Substitutions in a nanobody against a bacterial GIY-YIG protein

The starting design is a nanobody that lays its three binding loops, the CDRs, and part of its framework against a bacterial GIY-YIG domain-containing protein. All structures and binding effects described here are computed predictions, not measurements. Residues are numbered sequentially along each chain, not by an antibody scheme.

Target sequence: MGYVYILKDENHQFYIGSTINVENRFKAHLNKQTQTTSRMRDIKLVLKQEYPNIQIARLIERRLKKMKRKDYIEKIIEDGYIKMAY

Starting nanobody: EVQLVESGGGVVQPGGSLRLSCAASGFTFSAGDAYWYRQAAGIERELIASIEDVGNISYVDSVKGRFTISRDNSENTMYLQMNSLRAEDTGLYYCAADLSVPLDDDTEYWGQGTLVTVSS

Predicted complex (target, then binder):
């Protein structure tokens, strides 16, 4: 199994990641152990979506990042799921 | 500036072993996510292994049990130990790192690749 997850901070910035263990990875973010999120304050896990494997989860993560659309990320969070085909 | 440099590729017989290295500068493997990809002729580059900053490790099914990803934080180097190599493992192997946030430019970094050829 693999997961795509989305974090949101107090400044409404988003971080998108993929992992095999969301709980372990989110704790690392909370403890400022991940370089890319160490400056994000009051982070919350706002979406977690399961995929068949990490290869697919990483593919989805990369596609979302390349779109560079905050409005699309906001729609995903409102819907509660990522529609993107793989 | 992030730079990733792969080494250790070569020609081996089926059943053989190779160890690939990826040395990094401008990126710290213990502080971000890193990956091994491979590309065979006529195929898109595919993820084969990943290591997260917290040490979570993942493999695709075709290499699980044969390949081992690891890192040496003191040398800032990531490795791929490849055992029981098969002809279908032939390809160009890339080290990659991802520092991106959702609304930034791509901060995805790639090495130039190291060639692995498995043939008798």
């Amino acid at each position: 199994m693999g997961y795509v997850y989305i974090l949101k901070d107090e400044n409404h910035q988003f971080y998108i990641g993929s992992t095999i263990n969301v709980e372990n990875r989110f704790k690392a973010h909370l403890n400022k152990q991940t370089q890319t999120t160490s400056r994000m304050r009051d982070i919350k896990l706002v979406l977690k979506q399961e995929y068949p494997n990490i290869q697919i989860a990483r593919l989805i993560e990369r596609r979302l990042k390349k779109m560079k659309r905050k409005d699309y990320i906001e729609k995903i969070i409102e819907d509660g799921y990522i529609k993107m085909a793989y | 500036e992030v730079q990733l440099v792969e080494s250790g590729g070569g020609v081996v017989q089926p059943g053989g072993s190779l160890r690939l290295s990826c040395a990094a500068s401008g990126f710290t493997f213990s502080a971000g996510d890193a990956y091994w990809y491979r590309q065979a002729a006529g195929i898109e580059r595919e993820l084969i292994a990943s290591i997260e900053d917290v040490g979570n490790i993942s493999y695709v099914d075709s290499v699980k049990g044969r390949f081992t990803i690891s890192r040496d934080n003191s040398e800032n180097t990531m490795y791929l130990q490849m055992n029981s190599l098969r002809a279908e493992d032939t390809g160009l192997y890339y080290c990659a790192a991802d520092l991106s946030v959702p609304l930034d430019d791509d901060t995805e970094y790639w090495g130039q690749g190291t060639l692995v050829t498995v043939s008798s």

The site is rich in arginine and lysine. The binder's D33 in CDR1 and E52 and D53 in CDR2 form salt bridges with the target's R25. In CDR3, D98 pairs with target R58 and K65, and E108 with target R58 and R62, all on helices. The binder's Y35 and Y37 also hydrogen-bond to R58, while its P102 lies on the target strand running from F14 to I16.

Each candidate is made from the best design so far, called the reference, and compared with it.

The first candidate, with D106->W in CDR3, is predicted to be a stronger hit than the starting design. The aspartate only grazes the target's K66 and K68, whereas the tryptophan rests against K65, K66 and K68 and hydrogen-bonds to K68 through its backbone. Either the ring's contact with the lysine stems or a better seated backbone could help. Although binder A31 and E52 lose some contacts, this candidate becomes the reference.

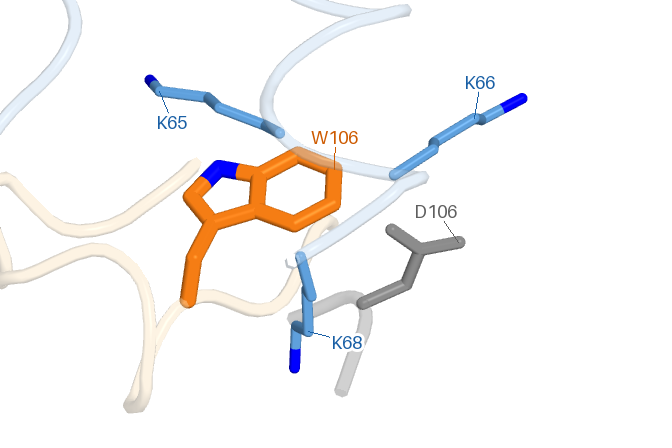
D106->W beside target K65, K66 and K68, with the old side chain in gray laid onto the new pose, the new one in orange and target residues in blue. Dashes in these pictures mark polar contacts in a single prediction; the text goes by what most predictions agree on, which may be fewer bonds.

D98->T, also in CDR3, probably impairs binding. The aspartate bridges the target's R58 and K65 despite the nearby negative charge of E61, while the neutral threonine makes no lasting contact. The salt bridges seem worth more than relief from that repulsion, and D98 stays.

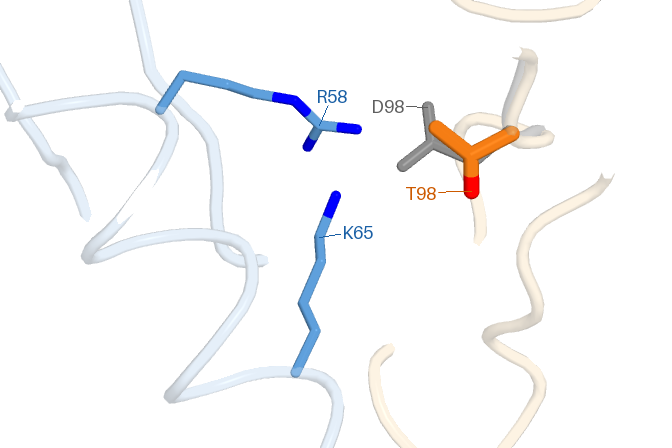
D98->T with target R58 and K65.

In silico, D33->W in CDR1 together with E108->Q in CDR3 should lower affinity sharply. The substitutions remove the charges that pair with target R25 and R62, respectively. The candidate cannot be placed reliably on the target, so there are no new contacts to interpret, and neither substitution can be blamed alone. Both are dropped.

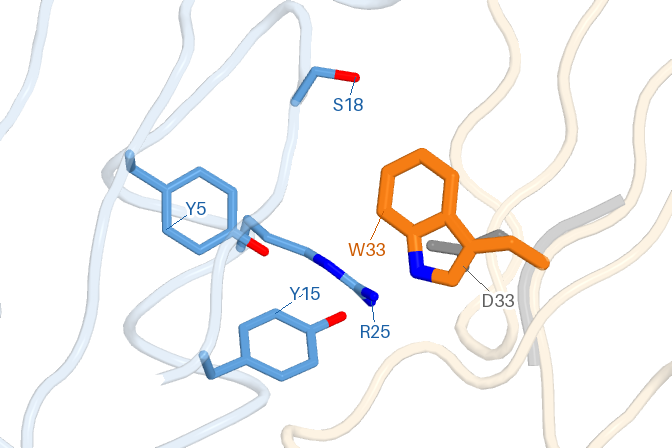
D33->W laid onto the reference's pose, with target Y5, Y15, S18 and R25.

With L103->I and W106->G in CDR3, predicted affinity sinks far below the reference. Isoleucine keeps the backbone hydrogen bond to target F14 and the contact with I16, but trades K65 and K68 for I73. Glycine gives up the tryptophan's lysine contacts and backbone bond, merely brushing K68, and may also loosen the loop. The effects cannot be separated, and the reference stands.

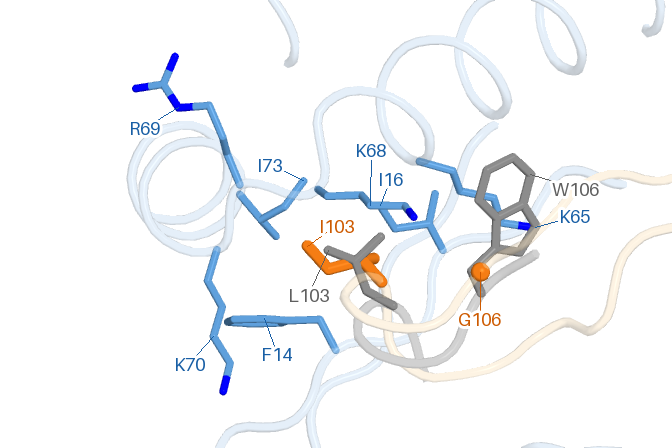
L103->I and W106->G with target F14, I16, K65, K68 and I73.

For D53->Q in CDR2, the prediction is that binding holds. Glutamine loses the salt bridge to target R25 but still lies against T34. That bridge appears dispensable, perhaps because the binder's D33 and E52 already pair with the same arginine. With no clear gain, the substitution is not kept.

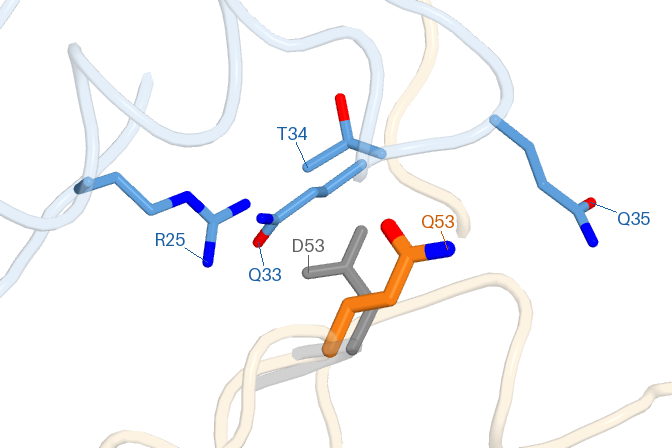
D53->Q with target R25, Q33, T34 and Q35.

A binder with A31->D in CDR1 and E108->Q is predicted to be a much weaker hit than the reference. The new aspartate hardly reaches target K32, where alanine had no stable partner. Glutamine reduces the salt bridge with target R62 to a hydrogen bond, and binder Y37 loses its bond to target R58. Both candidates containing E108->Q fare very poorly, which suggests that this charge matters, though neither isolates it. The pair is discarded.

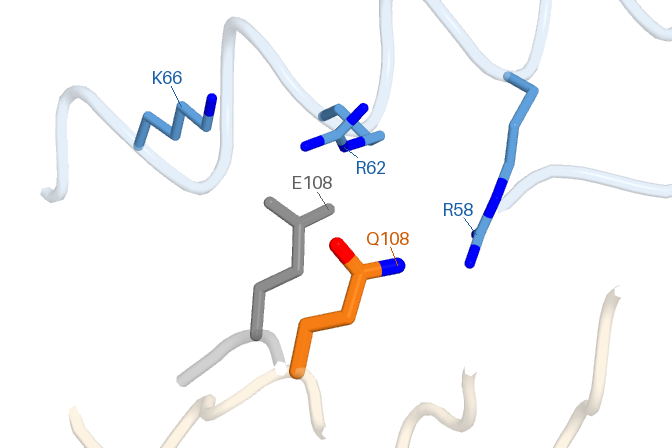
E108->Q with target R58, R62 and K66.

W106->S probably makes no difference to modelled binding. Serine loses the ring's contacts with the target lysines but retains the backbone hydrogen bond to K68. The earlier gain at this position may therefore owe less to bulk than to that backbone placement, or to removing the aspartate. W106 remains in the reference.

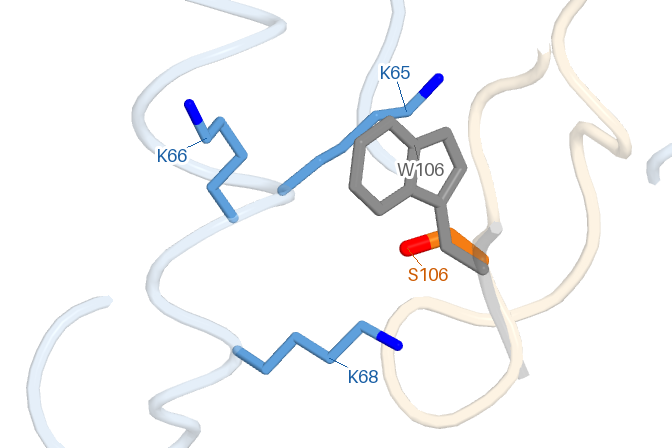
W106->S with target K65, K66 and K68.

By computation, L103->Q should lower affinity for the target. Glutamine keeps the backbone pairing with target F14 and adds hydrogen bonds to the backbones of L64 and K65. However, binder D104 loses its salt bridge to target K70, and binder P102 and W106 lose contact with target M40 and K68, respectively. The new bonds may not repay the cost of burying a polar group and disturbing the loop, so leucine stays.

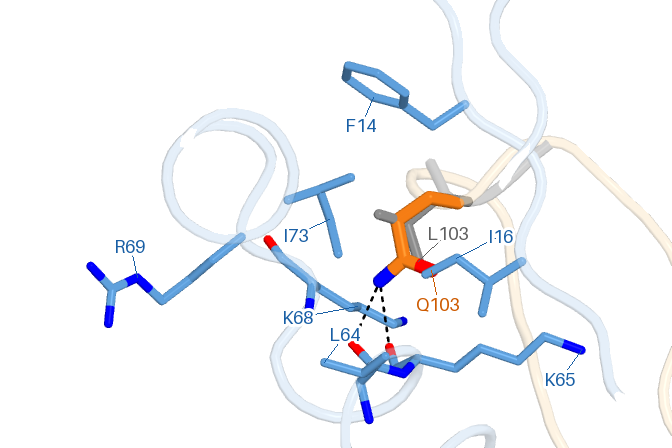
L103->Q with target F14, I16, L64, K65 and K68.

The computed affinity of the candidate with Y59->F in CDR2 and L103->F falls below the reference. Binder position 59 scarcely meets the target with either ring. F103 reaches further than leucine, adding target R69, K70 and I73 among its neighbours, but binder D104 loses its bridge to K70 and binder W106 lets go of K68. The larger ring may gain its contacts at the expense of the surrounding loop. Neither substitution is kept.

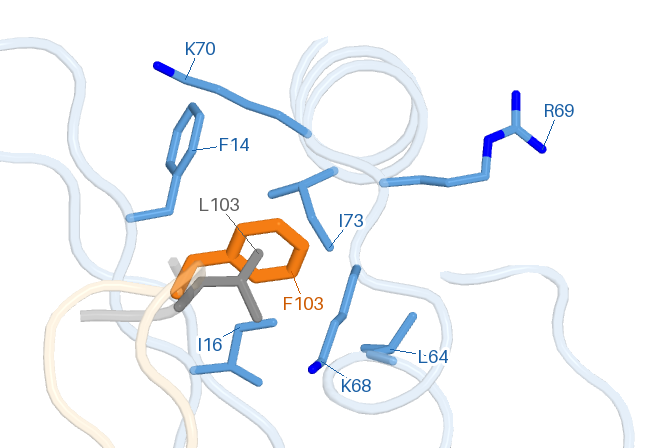
L103->F with target F14, I16, K68, R69, K70 and I73.

When E52->D in CDR2 is combined with D98->K, predicted binding worsens. The shorter D52 still pairs with target R25 but loses the hydrogen bond to T19. K98 bonds to target E61 and Y15, yet puts a positive charge beside R58 and K65. The binder shifts, breaking the bonds from its Y35 to target R58 and from its L103 to target F14. Charge reversal is a plausible cause, though not isolated here, and the reference is unchanged.

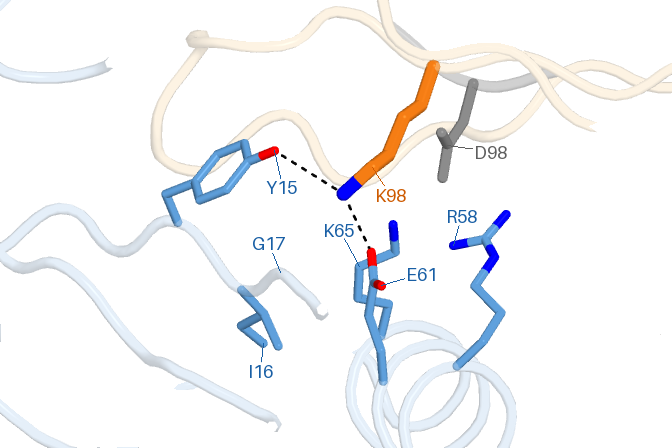
D98->K with target Y15, R58, E61 and K65.

A binder carrying V101->Y and L103->Y in CDR3 is modelled as a weaker hit than the reference. Where valine only skims the target, Y101 hydrogen-bonds to target D9 and R39 and lies against Q13, T36 and M40. Y103 adds bonds to the target backbone at L64, K68 and R69, while binder P102 loses target M40. These richer contacts do not explain the outcome, a reminder that a larger interface need not be a better one. The candidate is set aside.

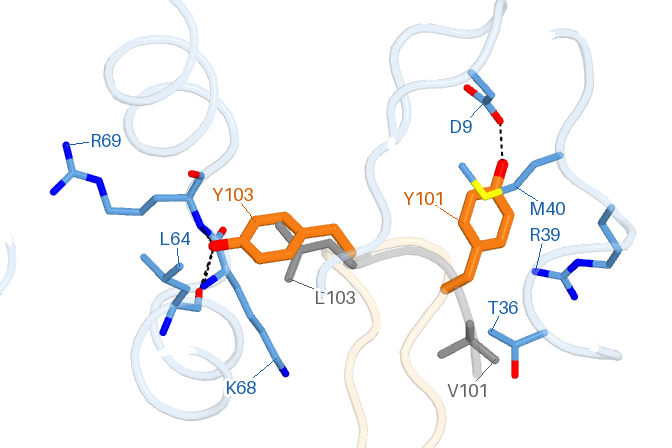
V101->Y and L103->Y with target D9, T36, R39, M40, L64, K68 and R69.

D98->Y is expected to impair binding severely. Tyrosine forfeits the salt bridges to target R58 and K65 and makes only glancing contact with R62. Binder Y37 also loses its bond to R58, and binder W106 its packing against target K68. As with threonine, the missing negative charge is the likely problem, here perhaps compounded by bulk. D98 is retained.

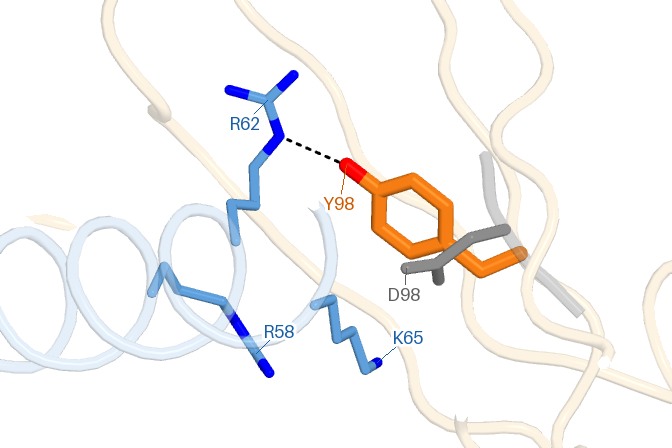
D98->Y with target R58, R62 and K65.

In silico, D53->F should raise affinity for the target. In place of the salt bridge to target R25 and the contact with T34, the ring settles against R25, A28 and H29 on a helix. Binder E52 also regains its hydrogen bond to the backbone of target I20. Since glutamine removes the same charge without benefit, the gain plausibly comes from the ring's fit against this helix. This candidate becomes the reference.

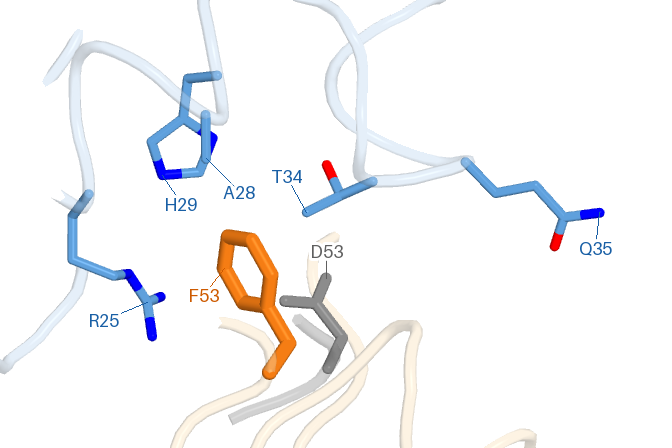
D53->F with target R25, A28, H29, T34 and Q35.

The A31->D candidate's predicted affinity stays about level with the reference. Alanine has no persistent contact, and aspartate only brushes target Q35, so the substitution is not adopted. Its neutrality points further toward E108->Q as the harmful member of the earlier pair, although the reference has since changed.

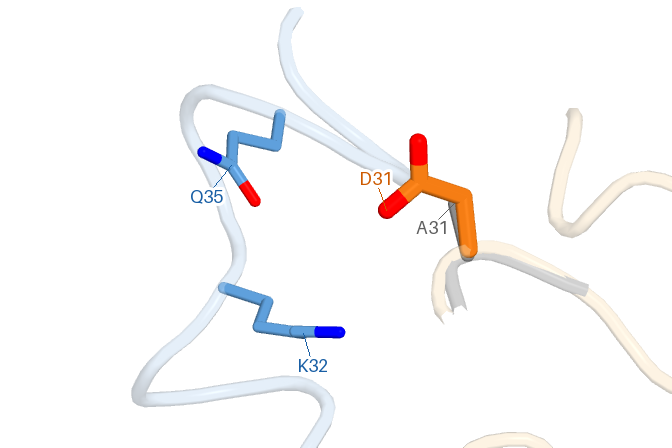
A31->D with target K32 and Q35.

With F29->L in CDR1 and V101->L in CDR3, computed binding improves. Binder position 29 has no steady hold on the target before or after, and position 101 only grazes target Y15 in both forms. The contacts do not explain the gain, and neither substitution can take the credit alone. Both pass into the new reference.

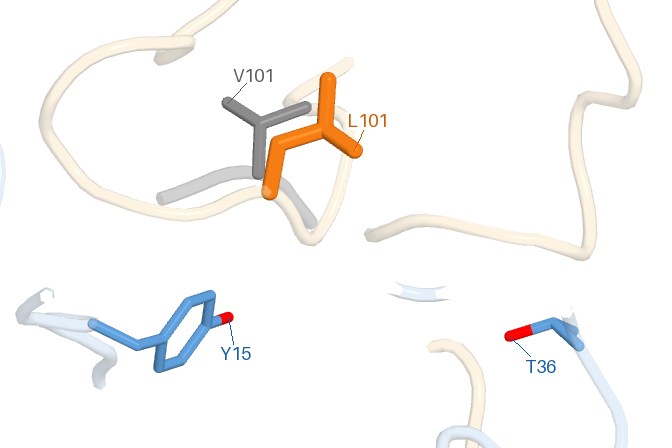
V101->L with target Y15 and T36.

A binder with Y35->F in CDR1 and E108->S is predicted to be a weaker hit than the reference. Phenylalanine still leans on target R58 but lacks the hydroxyl that bonded to it. Serine replaces the salt bridges to target R58 and R62 with a hydrogen bond to R62, and binder D105 loses its bridge to target R39. Both substitutions take polar partners from R58, so either could contribute, and neither is kept.

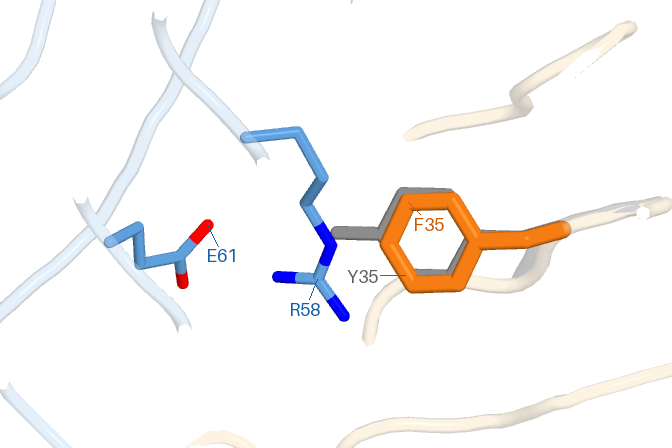
Y35->F with target R58 and E61.

N56->Y in CDR2 with D105->S in CDR3 probably leaves predicted binding unchanged. Tyrosine preserves the asparagine's contacts with target I20 and N24 and adds packing and a hydrogen bond at N21. Serine gives up the salt bridge to target R39. A gain and a loss may cancel, or both may matter little. The reference stays as it is.

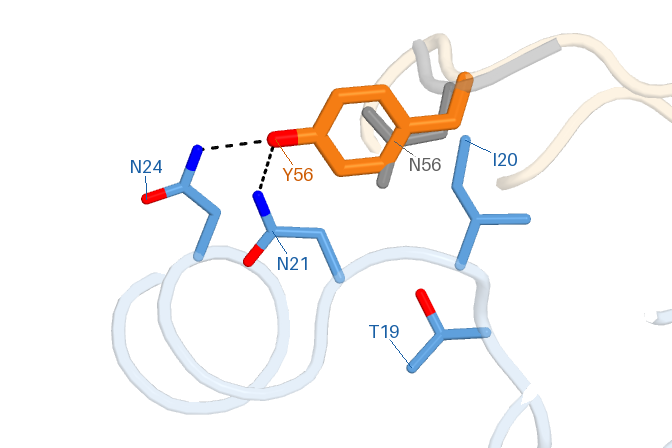
N56->Y with target T19, I20, N21 and N24.

The best design overall carries F29->L, D53->F, V101->L and D106->W. It is predicted to bind far better than the starting design, and its interface is modelled with confidence.

Final nanobody: EVQLVESGGGVVQPGGSLRLSCAASGFTLSAGDAYWYRQAAGIERELIASIEFVGNISYVDSVKGRFTISRDNSENTMYLQMNSLRAEDTGLYYCAADLSLPLDDWTEYWGQGTLVTVSS

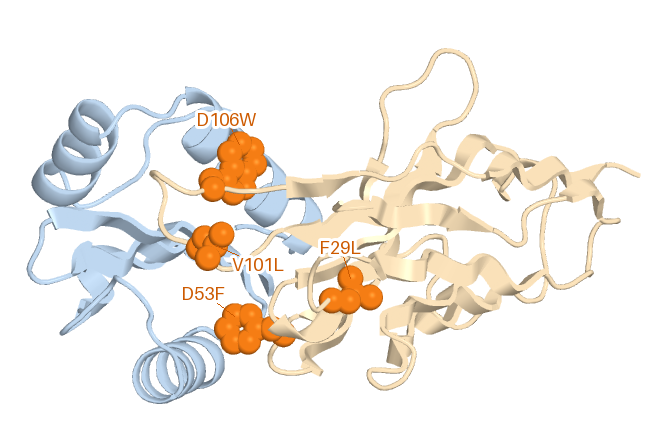
The final complex, with the target in pale blue, the binder in pale orange and side chains that differ from the start as orange spheres.

For this target, the predictions favor acidic binder side chains facing its basic helices. The clearest case is D98, between target R58 and K65. Evidence from paired substitutions also supports keeping binder E108 against target R58 and R62, the Y35 hydroxyl on R58, and, less certainly, binder D33 and E52 around target R25. An acid is not preferred everywhere: binder position 53 does better with phenylalanine against target R25, A28 and H29, and position 106 with tryptophan or serine beside the target's lysines.

At binder position 103, the predictions favor leucine, its backbone paired with target F14 and its side chain against I16 and K65. They also favor leucines at binder positions 29 and 101, taken together. They argue against removing or reversing the charge at 98, neutralizing 108 or placing glutamine at 103. With less certainty, because other substitutions came with them, they also argue against isoleucine or aromatic rings at 103 and glycine at 106. Added contacts alone are a poor guide, especially when neighbouring CDR3 residues lose theirs.